User: The target is the sulfur reduction protein DsrE from Gammaproteobacteria, possibly just one domain of it: MTISNTKKDILVFAISDHAEAMRVAAGLTIFGHRVSCIFVDRHIEENAETIENAELLELCEIEPLSILDDANMQQIDQVQFRAELDKSNHILTI

The starting binder is a nanobody: QVQLQESGGGLVQAGGSLRLSCAVSGSIGIILAYGWYRQAPGKQREFVASINFFGETKYRDSVKGRFTISRDNAKNTVYLQMNSLKPEDTAVYYCNAWIGEGNDIFNFRAYWGQGTQVTVSS

Co-folded model of the target and the binder:
Amino acid sequence: MTISNTKKDILVFAISDHAEAMRVAAGLTIFGHRVSCIFVDRHIEENAETIENAELLELCEIEPLSILDDANMQQIDQVQFRAELDKSNHILTI
Amino acid sequence: QVQLQESGGGLVQAGGSLRLSCAVSGSIGIILAYGWYRQAPGKQREFVASINFFGETKYRDSVKGRFTISRDNAKNTVYLQMNSLKPEDTAVYYCNAWIGEGNDIFNFRAYWGQGTQVTVSS
């Protein structure tokens, strides 16, 4: 991703690499973009890397969202999912 | 190697002002954001202020209106102007910078200064 002078609204879909998705979401937020991070395929893997990166998300005040019923995340329904898509002008799938 | 050097701390009476500076030097990639944090004895380090790449600022509620973060991108320096100081502002103040390699903002690290003491007397 090239450096941009334009602030963006970015949606990060966390599909295959949860730890990387969290790290990317944190970096984009620290940089200054508006970021949503949605977990779509499974519950978050709990390992040292995802725990560390979950702490980064908390520091960045990013609330991770999931279409799944996960006790550690805010669950969103189809209407809320559509709303997150509509807010976004860039989508990253990780 | 990246280094952060803080300056401007000291002893001041309540109601007074101080200006902290933090210069980033070394092999610097892209600076994503600067921040100021503080830690009083026996307490956890707490967020004070930040400025992101686009120049947008955030402040801890207890310092809003009294503290101002700013930066000089040409000098890789962040500042904290502290006005109307109170004894509860007494702490070691730390700057940090989130820095990525080149154009890769996803390969980033936080770098911290050594801290500068601010003491506000009654």
């Amino acid at each position: 991703m090239t450096i941009s002078n334009t602030k963006k609204d970015i949606l990060v879909f966390a599909i295959s690499d949860h730890a990387e998705a969290m790290r990317v979401a944190a970096g984009l937020t620290i940089f200054g973009h508006r970021v949503s991070c949605i977990f779509v395929d499974r519950h978050i893997e709990e390992n040292a890397e995802t725990i560390e990166n979950a702490e980064l998300l908390e520091l960045c005040e990013i609330e991770p969202l999931s279409i799944l019923d996960d006790a550690n995340m805010q669950q969103i329904d189809q209407v809320q999912f559509r709303a997150e898509l509509d807010k976004s002008n860039h989508i990253l799938t990780i | 190697q990246v280094q952060l050097q803080e300056s401007g701390g000291g002893l001041v009476q309540a109601g007074g002002s101080l200006r902290l500076s933090c210069a980033v030097s070394g092999s610097i990639g892209i600076i994503l954001a600067y921040g100021w944090y503080r830690q009083a004895p026996g307490k956890q380090r707490e967020f004070v202020a930040s400025i992101n790449f686009f120049g947008e600022t955030k402040y801890r509620d207890s310092v809003k209106g009294r503290f101002t973060i700013s930066r000089d991108n040409a000098k890789n320096t962040v500042y904290l102007q502290m006005n109307s100081l109170k004894p509860e502002d007494t702490a070691v103040y730390y700057c940090n910078a989130w820095i990525g390699e080149g154009n890769d903002i996803f390969n980033f690290r936080a770098y911290w200064g050594q801290g500068t003491q601010v003491t506000v007397s009654s």

Where is the site?

Model: It spans the target's N-terminal residues, a helical patch from Glu20 to Phe31, another from Glu55 to Leu59, and strand residues Leu92 and Ile94. Numbering is sequential along each chain, not an antibody scheme. All structures and binding changes here come from computational prediction, not from the lab. Each candidate carries substitutions in the binder and is compared with the template, the best design so far.

User: Binder Leu32 in CDR1 touches target Ile30 and Phe31, while Phe108 in CDR3 lies against target Arg23, Ala26, Gly27 and Ile30. Does Leu32Asn + Phe108Asn bind less or more avidly than the start?

Model: More avidly, by prediction, so it becomes the template. Asn32 still touches target Phe31. Asn108 hydrogen-bonds through its backbone to target Arg23, and also bonds to the backbone of target Gly27. Binder Trp98 now reaches target Ala26 and Gly27, perhaps using space the phenyl ring vacates. Neither substitution can be credited alone.

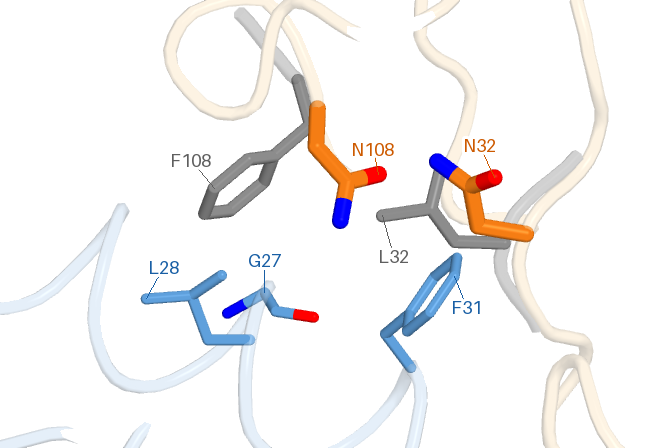
Leu32Asn + Phe108Asn near target Gly27, Leu28 and Phe31, with the old binder laid onto the new pose, old side chains gray, new ones orange and target residues blue. In every panel, a dashed line is a polar contact in that particular model; the description keeps to bonds found in a majority of the models.

User: Gly102 in CDR3 has no consistent contact with the target. Does Gly102Arg weaken binding?

Model: Yes, predicted binding falls sharply, and no reliable pose emerges. Lost contacts cannot explain this, but a long, charged side chain may be hard to accommodate in this part of the loop.

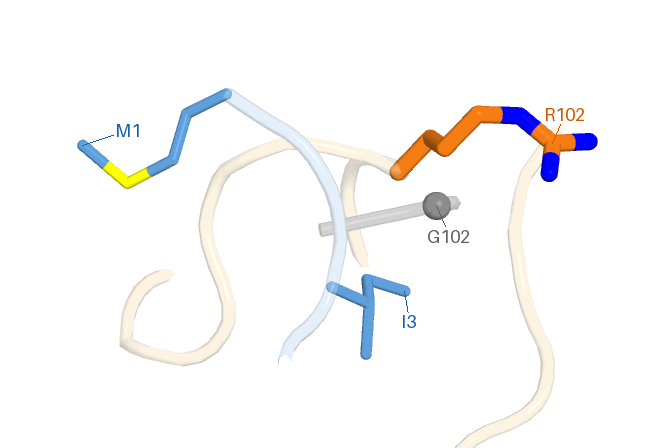
Gly102Arg, with target Met1 and Ile3.

User: Binder Glu56 in CDR2 forms a salt bridge with target Lys7, and Arg109 in CDR3 rests against the similarly charged target Arg23. Could Glu56Phe + Arg109Lys boost avidity?

Model: No, it likely reduces binding greatly, and the model cannot place the binder with confidence. Phenylalanine cannot form the salt bridge, and lysine keeps a positive charge at 109, though their separate effects are unknown.

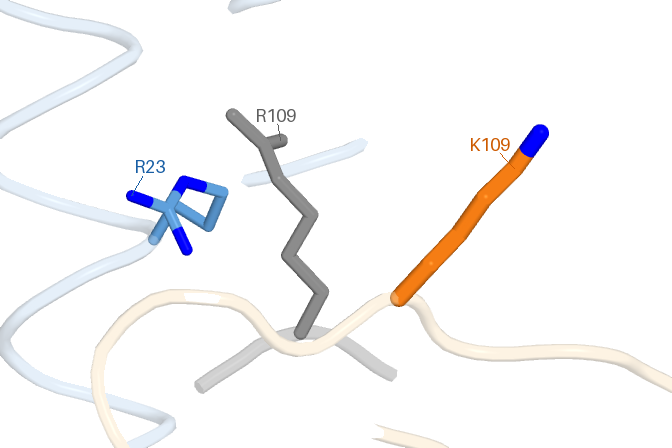
Arg109Lys, with target Arg23.

User: Binder Asn32 touches target Phe31, and Gly102 still has no regular partner. Is this a worse binder after Asn32Leu + Gly102Ala?

Model: Yes, it is predicted to bind far worse, with no dependable pose. Leucine may fit poorly now that position 108 is asparagine, or alanine may disturb CDR3. The pair does not tell us which.

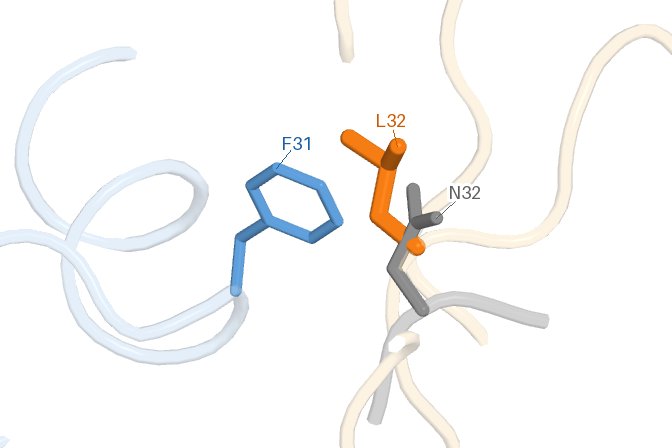
Asn32Leu, with target Phe31.

User: Phe54 in CDR2 sits against target Asn5 and Phe31. Should I expect Phe54Tyr to boost binding?

Model: No, expect a decline. The binder's placement becomes uncertain. Tyrosine adds only a hydroxyl, which may lack room or a good partner here.

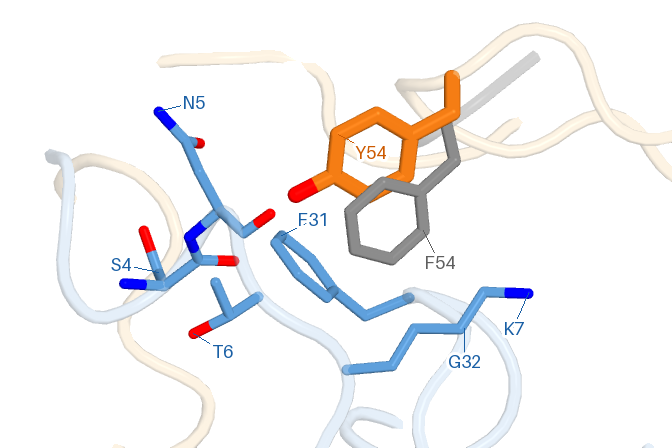
Phe54Tyr laid onto the earlier design's pose, with target Ser4 to Lys7, Phe31 and Gly32.

User: Lys58 in CDR2 only grazes target Glu61. Does Lys58Tyr bind less or more avidly than the template?

Model: Much less avidly, the model predicts, and it finds no convincing pose. So slight a contact hardly explains the drop, although losing a positive charge near the glutamate may contribute.

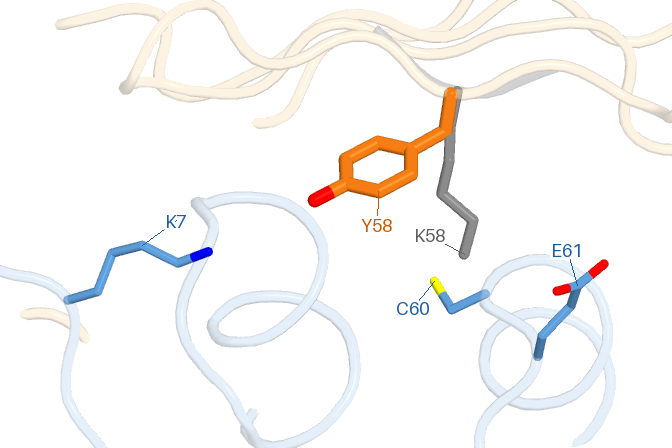
Lys58Tyr, with target Lys7, Cys60 and Glu61.

User: Trp98 in CDR3 covers target Ala26, Gly27, Ile30 and Leu56. Does Trp98Thr weaken binding?

Model: Yes, the predicted loss is large, and the pose is unresolved. The target's small alanine and glycine leave a surface suited to a broad ring, and threonine is probably too short to span both helical patches.

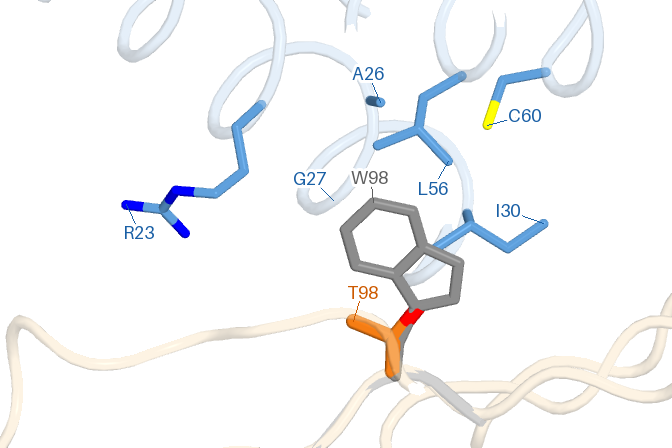
Trp98Thr laid onto the earlier design's pose, with target residues including Ala26, Gly27, Ile30 and Leu56.

User: Ala110 in CDR3 touches target Leu56. Could Ala110Pro boost avidity?

Model: Yes, it likely boosts binding, and this candidate becomes the template. Pro110 keeps that contact. Binder Phe54 picks up target Thr6 and binder Asn103 picks up target Thr2, while binder Trp112 leaves target Leu56. Proline restricts the backbone, so it may hold CDR3 in a useful shape while offering a nonpolar surface.

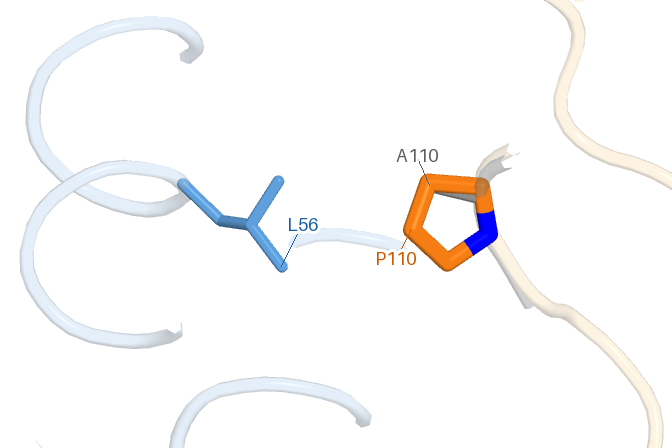
Ala110Pro, with target Leu56.

User: With binder Pro110 against target Leu56, is this a worse binder after Pro110Gly?

Model: Yes, far worse in the prediction, with no trustworthy pose. Glycine removes the side chain and frees the backbone. The order of proline, then alanine, then glycine suggests that rigidity, nonpolar contact or both matter here.

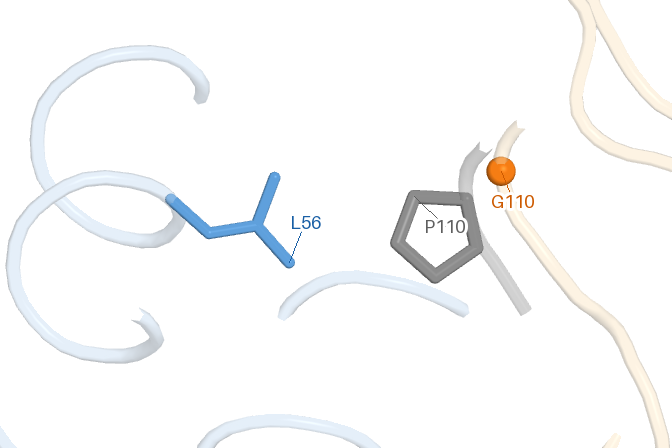
Pro110Gly, with target Leu56.

User: Binder Trp98 still lies across target Ala26, Gly27, Ile30 and Leu56. Should I expect Trp98Gly to boost binding?

Model: No, expect a steep decline. The model settles on no clear arrangement. As with threonine, removing the ring probably leaves a gap in the middle of the interface.

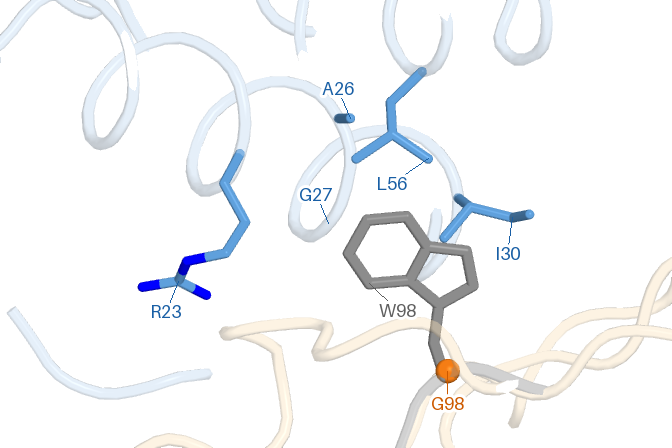
Trp98Gly laid onto the earlier design's pose, with target Arg23, Ala26, Gly27, Ile30 and Leu56.

User: In the current template, binder Phe54 touches target Asn5, Thr6, Lys7, Phe31 and Gly32. Does Phe54Tyr bind less or more avidly in this setting?

Model: Less avidly, again by prediction. Of those partners, Tyr54 keeps only Asn5 and Phe31. Binder Phe53 loses its backbone hydrogen bond to target Phe31, and binder Lys58 loses a salt bridge it makes with target Glu61 in this template. New contacts, including a hydrogen bond from binder Asn52 to the backbone of target Phe31, apparently do not compensate. The hydroxyl may unsettle CDR2.

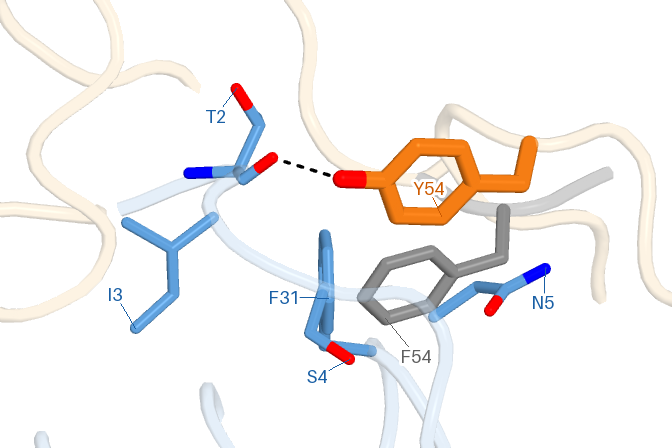
Phe54Tyr, with the old binder laid onto the new pose, and target Thr2 to Asn5 and Phe31.

User: In CDR3, Asn103 touches target Thr2 and pairs backbone to backbone with target Ile3. Binder Phe106 touches target Val24, and its backbone hydrogen-bonds to target Arg23. Does Asn103Val + Phe106Asn weaken binding?

Model: Yes, the model says it does. Val103 touches target Phe31 instead, Asn106 has no lasting contact, and binder Phe53 loses its hold on target Phe31. The loop seems to give up both a nonpolar anchor and its backbone bonds, though either substitution could be responsible.

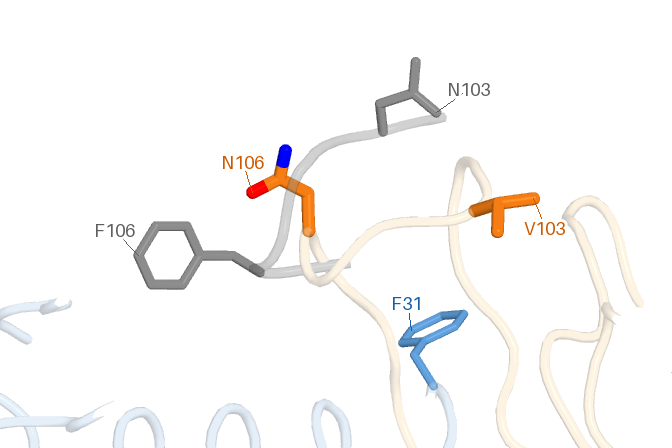
Asn103Val + Phe106Asn, with the old binder laid onto the new pose, and target Phe31.

User: Binder Arg109 still presses against target Arg23, positive against positive. Could Arg109Tyr boost avidity?

Model: Yes, a gain is likely, and this becomes the template. Tyr109 keeps the contact with target Arg23. It presumably relieves the repulsion, and an aromatic face can interact favorably with an arginine's charged group.

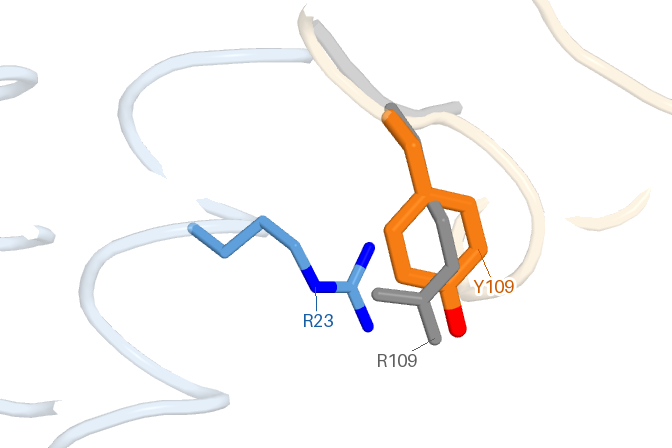
Arg109Tyr, with target Arg23.

User: Asp104 in CDR3 just brushes target Met1. Is this a worse binder after Asp104Phe?

Model: No, it is predicted to bind about the same, so the template stays. Phe104 is just as marginal a neighbor to target Met1, though binder Asn108 regains its bond to the backbone of target Gly27. Position 104 probably lies too far out for its chemistry to count much.

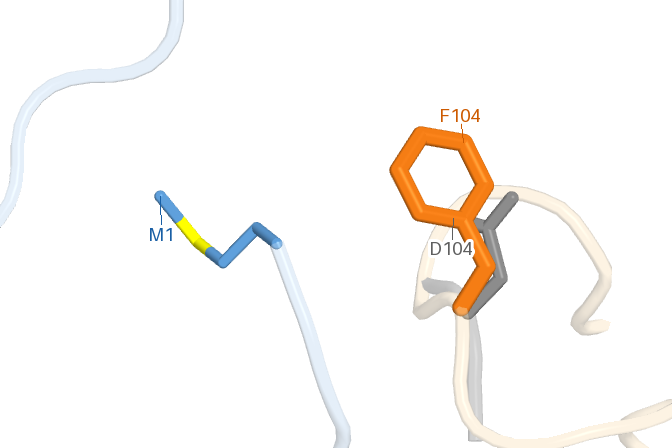
Asp104Phe, with target Met1.

User: Binder Gly102 now has a faint contact with target Ile3. Should I expect Gly102Ser to boost binding?

Model: Yes, a boost is likely, and the substitution joins the template. Ser102 has no stable target contact, while binder Asn52 trades its contact with target Phe31 for a hydrogen bond to the backbone of target Ile30. The contacts do not clearly explain the gain. A small polar side chain may steady the loop where arginine does not fit.

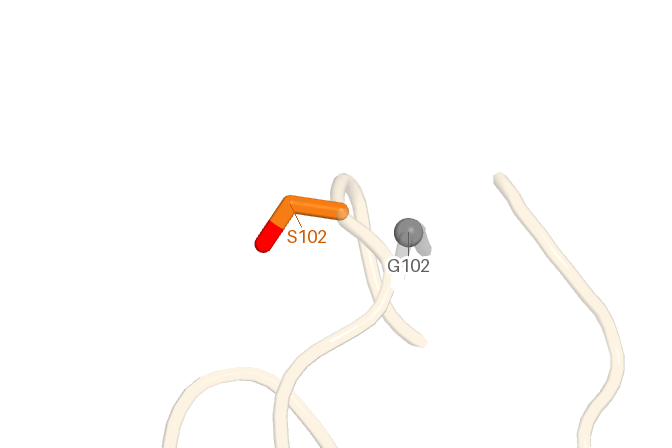
Gly102Ser, with no target residue close enough to be drawn.

User: Ile105 in CDR3 nestles against target Met1, Leu28 and Leu92, and pairs with the backbone of that methionine. The backbone of binder Asn108 bonds to target Arg23. Does Ile105Arg + Asn108Phe bind less or more avidly than the template?

Model: Less avidly, according to the model, and the pose shifts. Arg105 leaves its nonpolar partners for target Ile3. Phe108 keeps the backbone bond and touches target Gly27, Leu28 and Phe31, while binder Phe54 loses target Ile3 and Ser4. A charge probably suits the isoleucine's site poorly, and the ring may crowd the helix, but the effects cannot be separated.

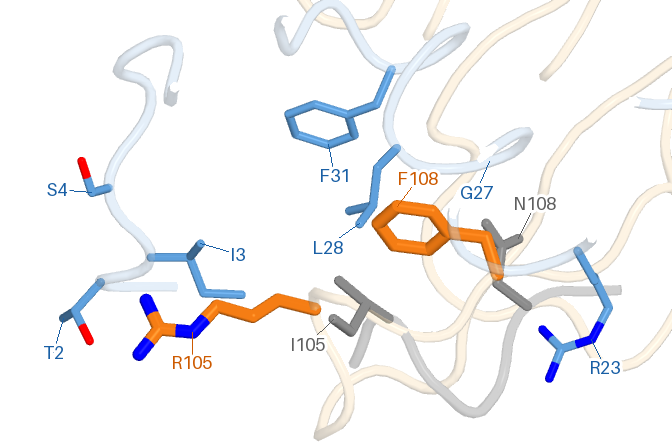
Ile105Arg + Asn108Phe, with target residues including Ile3, Arg23, Gly27, Leu28 and Phe31.

User: Which design is best overall?

Model: The one carrying Leu32Asn + Gly102Ser + Phe108Asn + Arg109Tyr + Ala110Pro. It has a confidently modelled interface and is predicted to bind far better than the start: QVQLQESGGGLVQAGGSLRLSCAVSGSIGIINAYGWYRQAPGKQREFVASINFFGETKYRDSVKGRFTISRDNAKNTVYLQMNSLKPEDTAVYYCNAWIGESNDIFNNYPYWGQGTQVTVSS

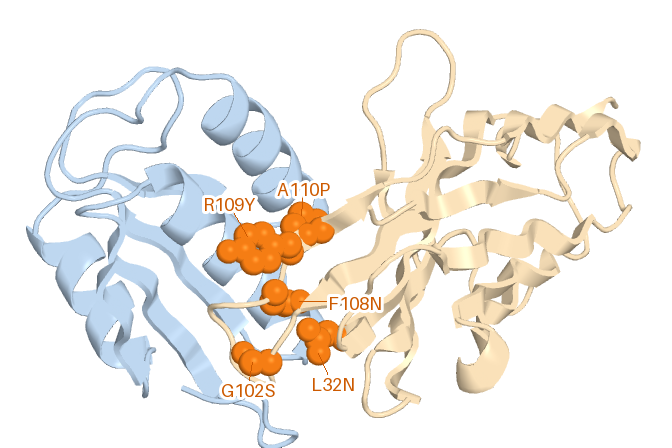
The whole final complex, with the target pale blue, the binder pale orange and side chains that differ from the start as orange spheres.

User: What does this target want from a binder?

Model: The predictions favor a nonpolar core, with binder Trp98 across target Ala26, Gly27, Ile30 and Leu56, and Phe54 between target Phe31 and the N-terminal stretch. In CDR3 they favor a rigid proline at 110 against target Leu56, a neutral aromatic at 109 beside target Arg23, and a small serine at 102. Position 104 looks tolerant.

Evidence from paired substitutions is less certain, but supports asparagines at binder positions 32, 103 and 108, nonpolar Ile105 against target Met1, Leu28 and Leu92, Phe106 against target Val24 and Ile94, and acidic Glu56 opposite target Lys7. Framework residues Tyr37, Arg45 and Trp112 also meet target Leu59, with Arg45 forming a salt bridge to target Glu55, though none is varied here.

The predictions argue against shrinking binder Trp98, putting tyrosine at 54 or 58, arginine at 102 or glycine at 110, and leaving a positive charge at 109.